Side-chain changes in a nanobody against an acyl carrier protein

The target was an acyl carrier protein from Actinomycetes, and the binder a nanobody of 118 residues. Every structure and every statement about binding here came from computation, not measurement.

Target sequence: MIDEVERWILSAHPEIETLDPDVDLIEQRLIDSLRFVQFIVLLEKLCGSPIDVATLDIDSVRTLSAIQRTYFA

Starting nanobody: QVQLVQSGGGLVQAGGSLRLSCAASVRLSDIHLMGWYRQAPGKQRELVADITSSGSTHYADSGKGRFTISRDNAKNTVYLQMNRLKPEDTAVYYCHALARDGTVEVAWGQGTQVTVSS

Predicted structure:
Amino acid sequence: MIDEVERWILSAHPEIETLDPDVDLIEQRLIDSLRFVQFIVLLEKLCGSPIDVATLDIDSVRTLSAIQRTYFA
Amino acid sequence: QVQLVQSGGGLVQAGGSLRLSCAASVRLSDIHLMGWYRQAPGKQRELVADITSSGSTHYADSGKGRFTISRDNAKNTVYLQMNRLKPEDTAVYYCHALARDGTVEVAWGQGTQVTVSS
């Protein structure tokens, strides 16, 4: 599941083959305002549960490691 | 809801300058990423510049060296200084923010027209 998340992120960044699991996806512009909503929808689909943006901690989605711990553990 | 109010567009001759402003209804410390995209007729919306909460700036190649993004935390406002404007810079410029105002959300400004005449 986390590999699918990585592939989706990198679909807009063809120069990058893999991501360091601790890289900050927002600071590095790997996730931006154009893709953020689609990104949340992808996570919901892969983990099989809705993600409530009212309680979402942005740090839970800043890195692949955080995404793995929060949604795919 | 995060509100973004844009100002500063207009008509300018090639070689001229404009400064775009985008005022946020939340403190800039609650904004993770903020900046501008632009869209010319018949083209996709493309990045112009953005700034993160850490102050890290990023520029698309089309404006690099001519455009400067900056912020004023006291006014909750981000600025795009555009120098040496070219007719190719003609577009609607949209401010955007990834921010928290009770919820994590993406907000877009209303758009401002920039027209650069030859």

Residues are numbered sequentially along each chain, without an antibody numbering scheme. In the starting design, CDR2 faced two charged target residues: Thr52 and Ser54 hydrogen-bonded to the target's Glu27, while Asp50, Ser56 and His58 gathered around its Arg29. CDR3 covered a largely hydrophobic surface, laying Leu98, Val104 and Val106 on the target's Phe36 and nearby residues. CDR1 touched the target's Ile58 and Asp32, and the framework residues Tyr37 and Trp108 met the target loop from Asp32 to Leu34.

Each round changed the nanobody and compared it with the reference, the best design up to that point.

Round 1. His32, which rested on target Ile58, was changed to Gln, and His58, which lay against target Arg29, to Thr. Predicted affinity fell. Gln32 kept its packing and hydrogen-bonded to target Arg62, while Thr58 traded packing for a hydrogen bond to Arg29. The new bonds may not have repaid losses elsewhere, including Asp50's packing on that arginine.

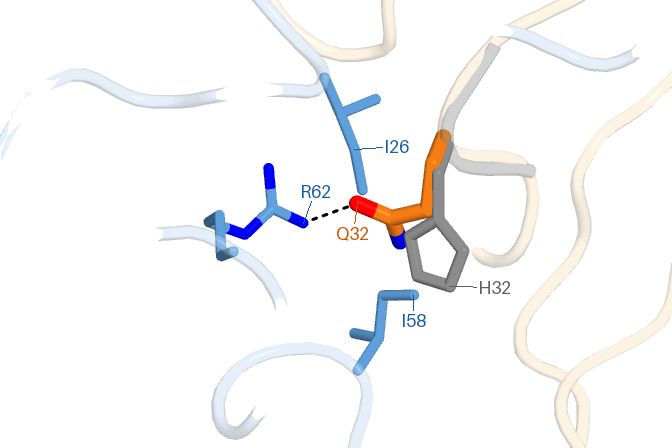
His32 to Gln near Ile26, Ile58 and Arg62, with the old side chain gray, the new one orange and target residues blue. In every panel, a dashed line is a polar contact in that particular model; some don't hold up in repeat predictions, and the text doesn't count them.

Round 2. The changes were Asp50 to Tyr, Thr52 to Tyr and Leu98 to Trp. The old residues had, respectively, formed a salt bridge with target Arg29, hydrogen-bonded to Glu27, and packed against Ile26 and Phe36. The variant was far less likely to bind, by the model, and had no reliable placement. Three large rings probably crowded the interface, and the salt bridge's acid was gone.

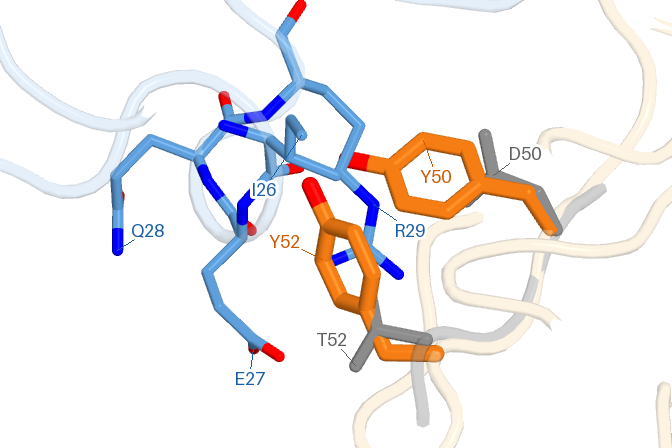
Thr52 to Tyr and Asp50 to Tyr, overlaid on the earlier pose near target Glu27 and Arg29.

Round 3. His32, on target Ile58, became Leu, and Thr103, against target Val53 and Ala54, became Gly. Predicted affinity rose, and this design became the reference. Leu32 reached both Ile26 and Ile58 of the target, and Gly103 made a backbone-to-backbone hydrogen bond with Ala54. Either wider nonpolar contact or a more pliable CDR3 could account for the gain.

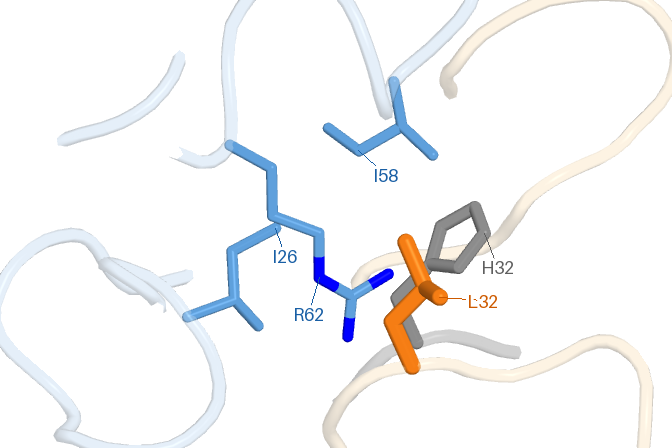
His32 to Leu beside target Ile26, Ile58 and Arg62.

Round 4. Ser53 went to Arg, His58 to Lys and Arg100 to Asn. Ser53 had no lasting contact, His58 lay on target Arg29, and Arg100 now paired with target Asp59 but sat near the like-charged Arg62. By the model, binding became more likely, and all three changes were carried forward. Asn100 packed on target Ile58 and hydrogen-bonded to its backbone, while Lys58 still lay on Arg29. Since Arg53 brought its own positive charge near Arg62, the snug, neutral Asn100 seemed the most plausible contributor.

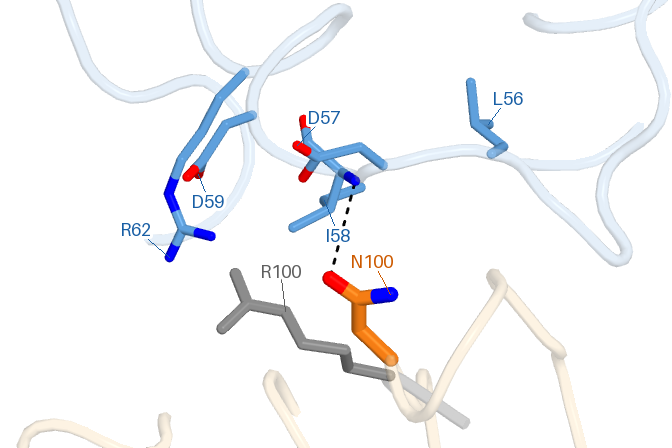
Arg100 to Asn among target Leu56, Ile58, Asp59 and Arg62.

Round 5. Asn100, bonded to the backbone of target Ile58, was returned to Arg, and Val106, on target Ser33 and Phe36, became Ile. Predicted affinity dropped. Ile106 kept the same partners, whereas Arg100 exchanged the Ile58 contacts for a salt bridge with Asp59, again close to Arg62. This supported a preference for Asn at 100, though the bulkier Ile106 may also have mattered.

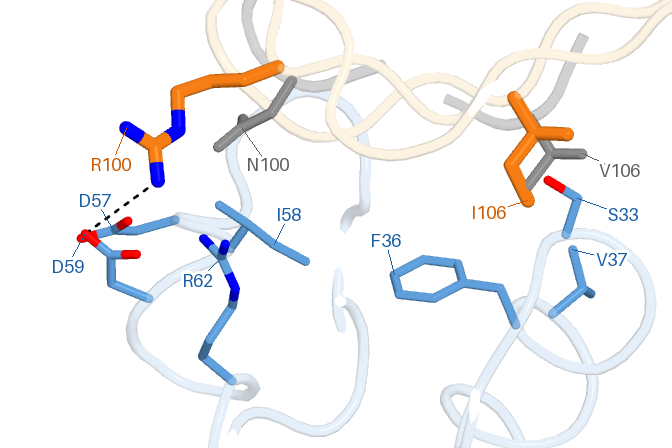
Asn100 to Arg and Val106 to Ile, with target Ser33, Phe36, Ile58, Asp59 and Arg62.

Round 6. Leu33, packed on target Arg29 and Asp32, became Phe, and Gly103, which only grazed target Val53 through Leu56, became Asn. Predicted affinity fell steeply. Phe33 met target Ile26, Asp32 and Ser33, and Asn103 touched Ala54. Val104 lost its backbone hydrogen bond with target Val53, suggesting that the added bulk had shifted CDR3.

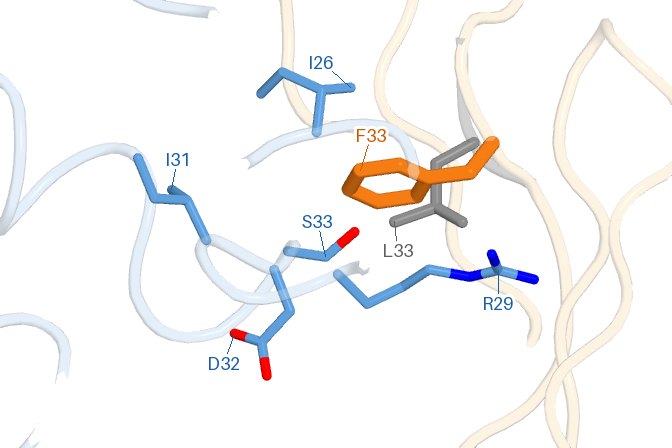
Leu33 to Phe near target Ile26, Arg29, Asp32 and Ser33.

Round 7. This round took Leu33 to Val, Asp50 to Lys and Ser54 to Arg. Leu33 had touched target Arg29 and Asp32, Asp50 had paired with Arg29, and Ser54 had hydrogen-bonded to Glu27. The model made binding much less likely and found no dependable pose. Replacing an acid with a positive charge facing the target's arginine was the most obvious suspect.

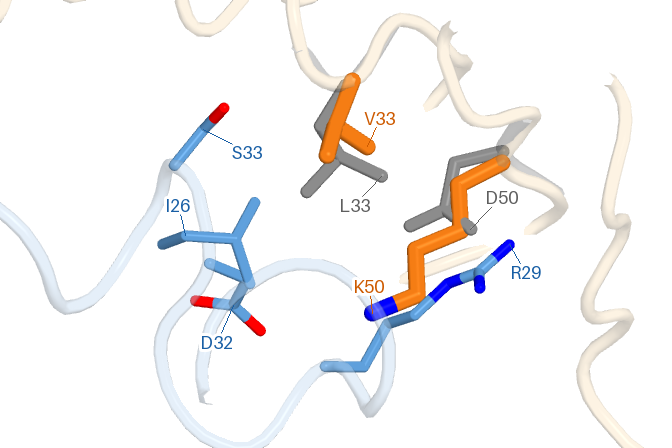
Leu33 to Val and Asp50 to Lys, overlaid on the earlier pose near target Arg29 and Asp32.

Round 8. Ile51 became Leu and Thr57 became Val; both had only brushed target Arg29. Predicted affinity was essentially unchanged, and the reference stood. The replacements stayed just as peripheral, which probably explained the tolerance, although Asp50 gained a backbone hydrogen bond to Arg29.

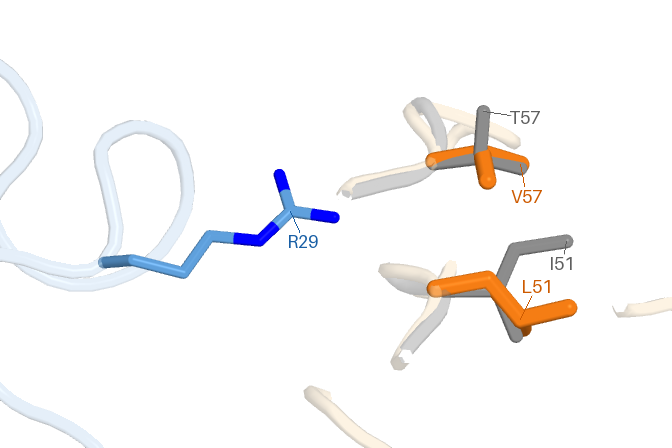
Ile51 to Leu and Thr57 to Val beside target Arg29.

Round 9. Leu32 was changed to Lys and Asn100 to Ser. Both had packed on target Ile58, and Asn100 had also bonded to its backbone. A large fall in predicted affinity followed. Lys32 gave up the packing and put its charge near target Arg62, while the shorter Ser100 kept the packing without the hydrogen bond. Repulsion and a weaker hold on Ile58 may both have contributed.

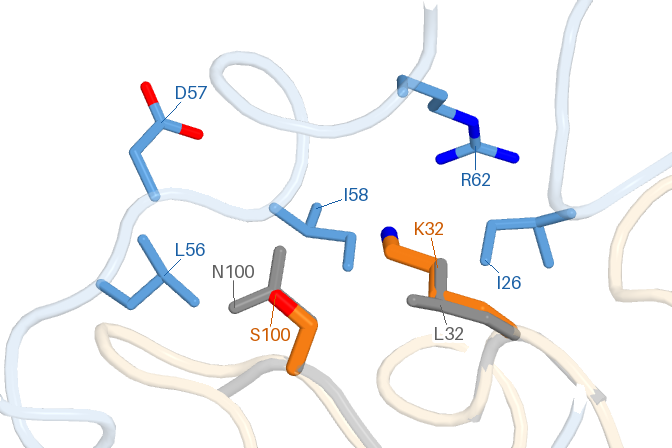
Leu32 to Lys and Asn100 to Ser around target Ile58 and Arg62.

Round 10. Ala97, in slight contact with target Ser33, became Leu, and Leu98, on target Ile26 and Phe36, became Phe. The design was much less likely to bind, by the model. Leu97 found no steady partner, and Phe98 extended to target Asp32 and Ser33. Meanwhile Tyr37 lost its hydrogen bond to Asp32, Val106 left Phe36 and Trp108 left Ser33. The larger side chains apparently gained contact by displacing their neighbors.

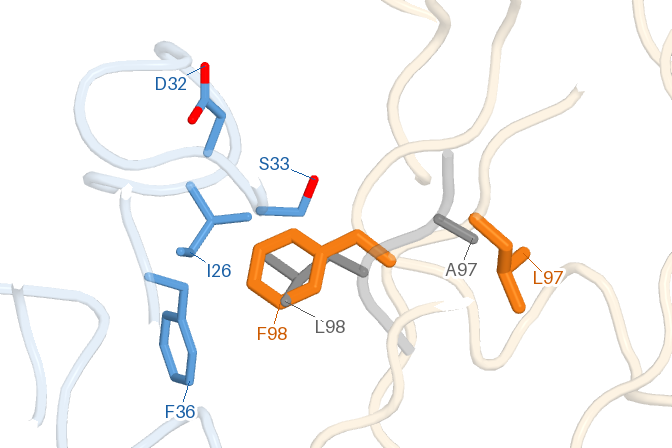
Leu98 to Phe and Ala97 to Leu, with target Ile26, Asp32, Ser33 and Phe36.

Round 11. Leu32, on target Ile58, went to Phe, and Arg53, near target Arg62, went back to Ser. Predicted affinity held about level, so neither change was kept. Phe32 still packed on Ile58, and Ser53 merely skimmed target Glu27. Unless the effects cancelled, position 32 had room for a ring and Arg53 added little.

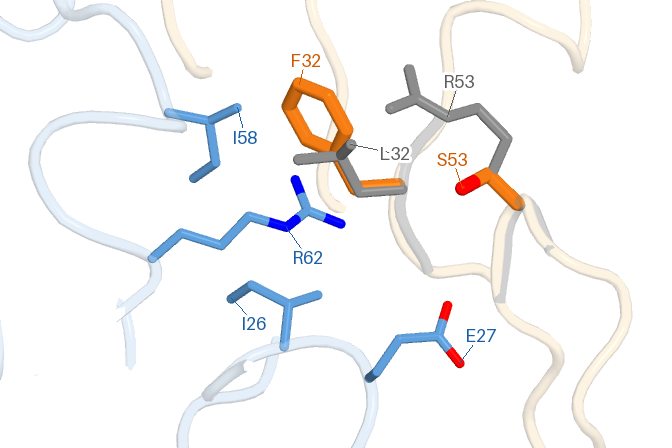
Leu32 to Phe and Arg53 to Ser near target Glu27, Ile58 and Arg62.

Round 12. The changes were Thr52 to Arg, Lys58 to Tyr and Asn100 to Asp. Thr52 had bonded to target Glu27, both it and Lys58 had packed on Arg29, and Asn100 had held Ile58. Predicted affinity fell sharply, with no credible pose. Arg52 may have been too long and too positive beside target Arg29, and Asp100 lacked the amide that could donate a hydrogen bond to the target's backbone.

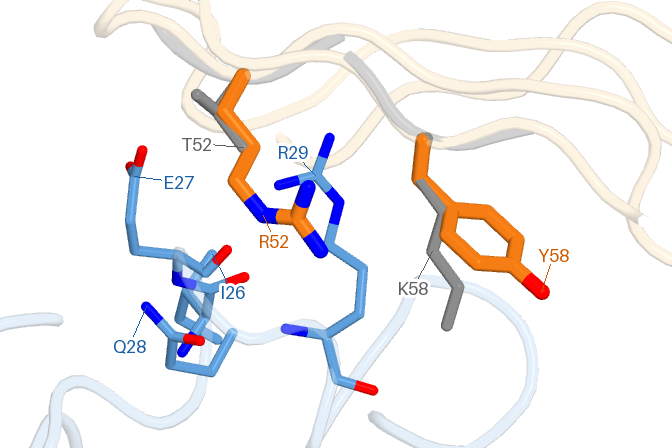
Thr52 to Arg and Lys58 to Tyr, overlaid on the earlier pose near target Glu27 and Arg29.

Round 13. Leu32, against target Ile58, became Ile, and Thr52, which bonded to target Glu27 and packed on it and Arg29, became Ala. Binding was less likely, by the model. Ile32 covered target Ile26 and Ile58, but Ala52 scarcely reached either former partner. Loss of the threonine's hydroxyl and packing was the likelier cause.

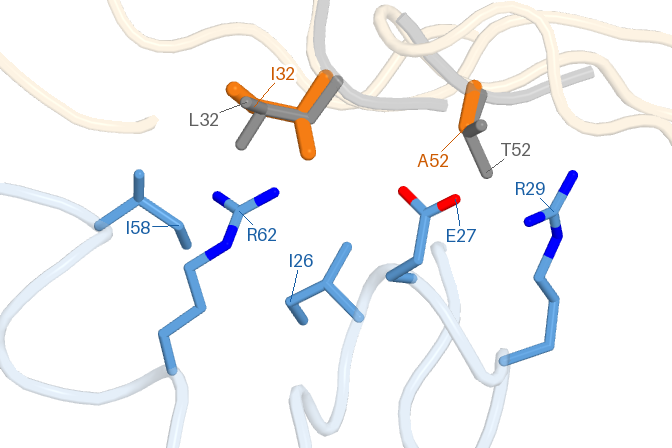
Leu32 to Ile and Thr52 to Ala, with target Ile26, Glu27, Arg29 and Ile58.

Round 14. Leu32, on target Ile58, became His; Ile51, at the fringe of target Arg29, became Pro; and Val104 became Tyr. Val104 had nestled among target Phe36, Leu56 and Ile58, its backbone bonded to Val53. Predicted affinity dropped heavily, and the model could not place the variant with confidence. Tyrosine may have overfilled the valine's site, or proline distorted the strand entering CDR2.

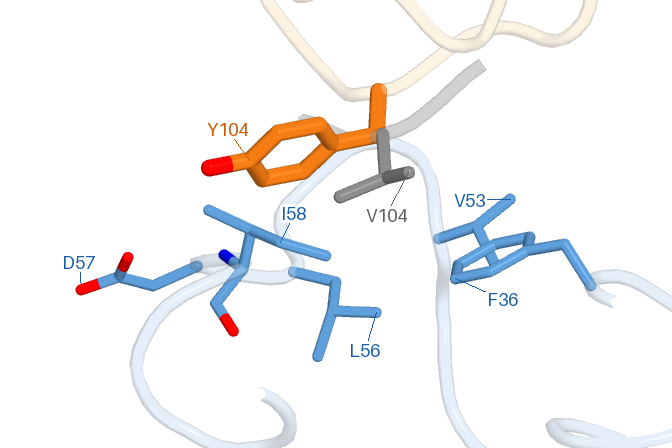
Val104 to Tyr, overlaid on the earlier pose among target Phe36, Val53, Leu56 and Ile58.

Round 15. Ser56, hydrogen-bonded to target Arg29 through side chain and backbone, became Pro. His96, which packed on and bonded to target Ser33, became Tyr. The model rated binding far less likely. Pro56 retained only the backbone bond, Tyr96 packed without a hydrogen bond, and Trp108 lost touch with Ser33. The disturbance around target Ser33 or proline's rigidity could have been responsible.

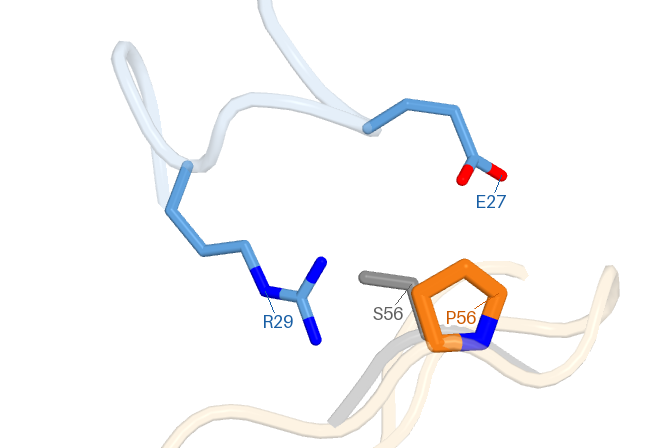
Ser56 to Pro beside target Glu27 and Arg29.

Round 16. Leu32, on target Ile58, was changed to His, and Ser56, doubly bonded to target Arg29, to Gly. Predicted affinity rose, making this the new reference. His32 kept the packing and hydrogen-bonded to target Arg62. Gly56 preserved the backbone bond to Arg29, and Asp50 added another. Leu98 also reached target Ile58, and Asn100 bonded to the backbone of Leu56. Glycine may have let CDR2 settle more closely, though its effect could not be separated from the histidine's. The serine hydroxyl appeared dispensable.

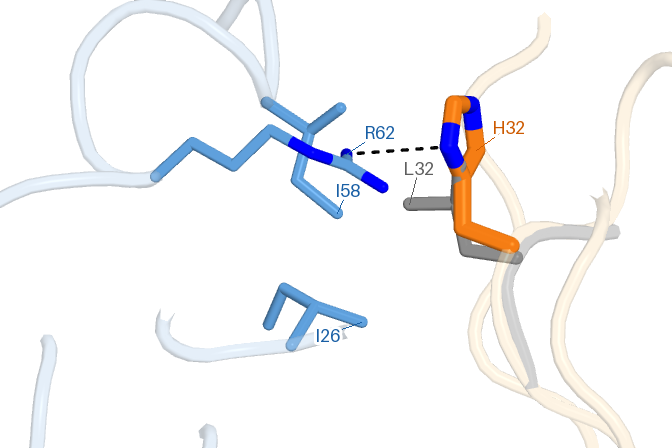
Leu32 to His beside target Ile26, Ile58 and Arg62.

The design from round 16 was the best overall, with a confidently modelled interface and a predicted affinity far above that of the start. With position 32 back at His, it differed by Ser53 to Arg, Ser56 to Gly, His58 to Lys, Arg100 to Asn and Thr103 to Gly.

Final nanobody: QVQLVQSGGGLVQAGGSLRLSCAASVRLSDIHLMGWYRQAPGKQRELVADITRSGGTKYADSGKGRFTISRDNAKNTVYLQMNRLKPEDTAVYYCHALANDGGVEVAWGQGTQVTVSS

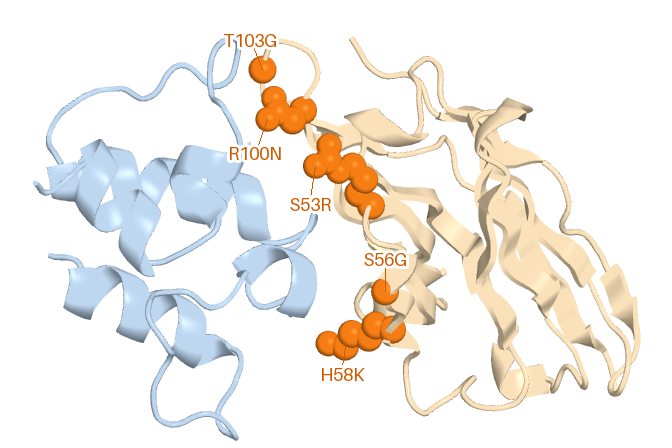
The whole final complex, with the target pale blue, the binder pale orange and side chains that differ from the start as orange spheres.

Because changes always came in groups, the preferences of single positions remained inferences. In CDR2, the predictions favored an acid at 50 for the target's Arg29, small hydroxyl side chains at 52 and 54 for its Glu27, and Gly at 56. In CDR3, they favored compact aliphatic residues at 98, 104 and 106 over the target's Phe36, Asn at 100 for the backbone of its Leu56 and Ile58, and Gly at 103. Position 32 suited an uncharged side chain covering the target's Ile58, with His also able to bond to Arg62. The binder's Leu33, Tyr37, His96 and Trp108 held the target's Asp32 to Leu34 loop in every improved design.

The predictions disfavored variants with aromatic replacements at 33, 50, 52, 96, 98 or 104, proline in CDR2, or a positive charge at 32, 50, 52 or 100, near the target's arginines. Overall, they favored modest side chains that left room for backbone hydrogen bonds and neighboring contacts.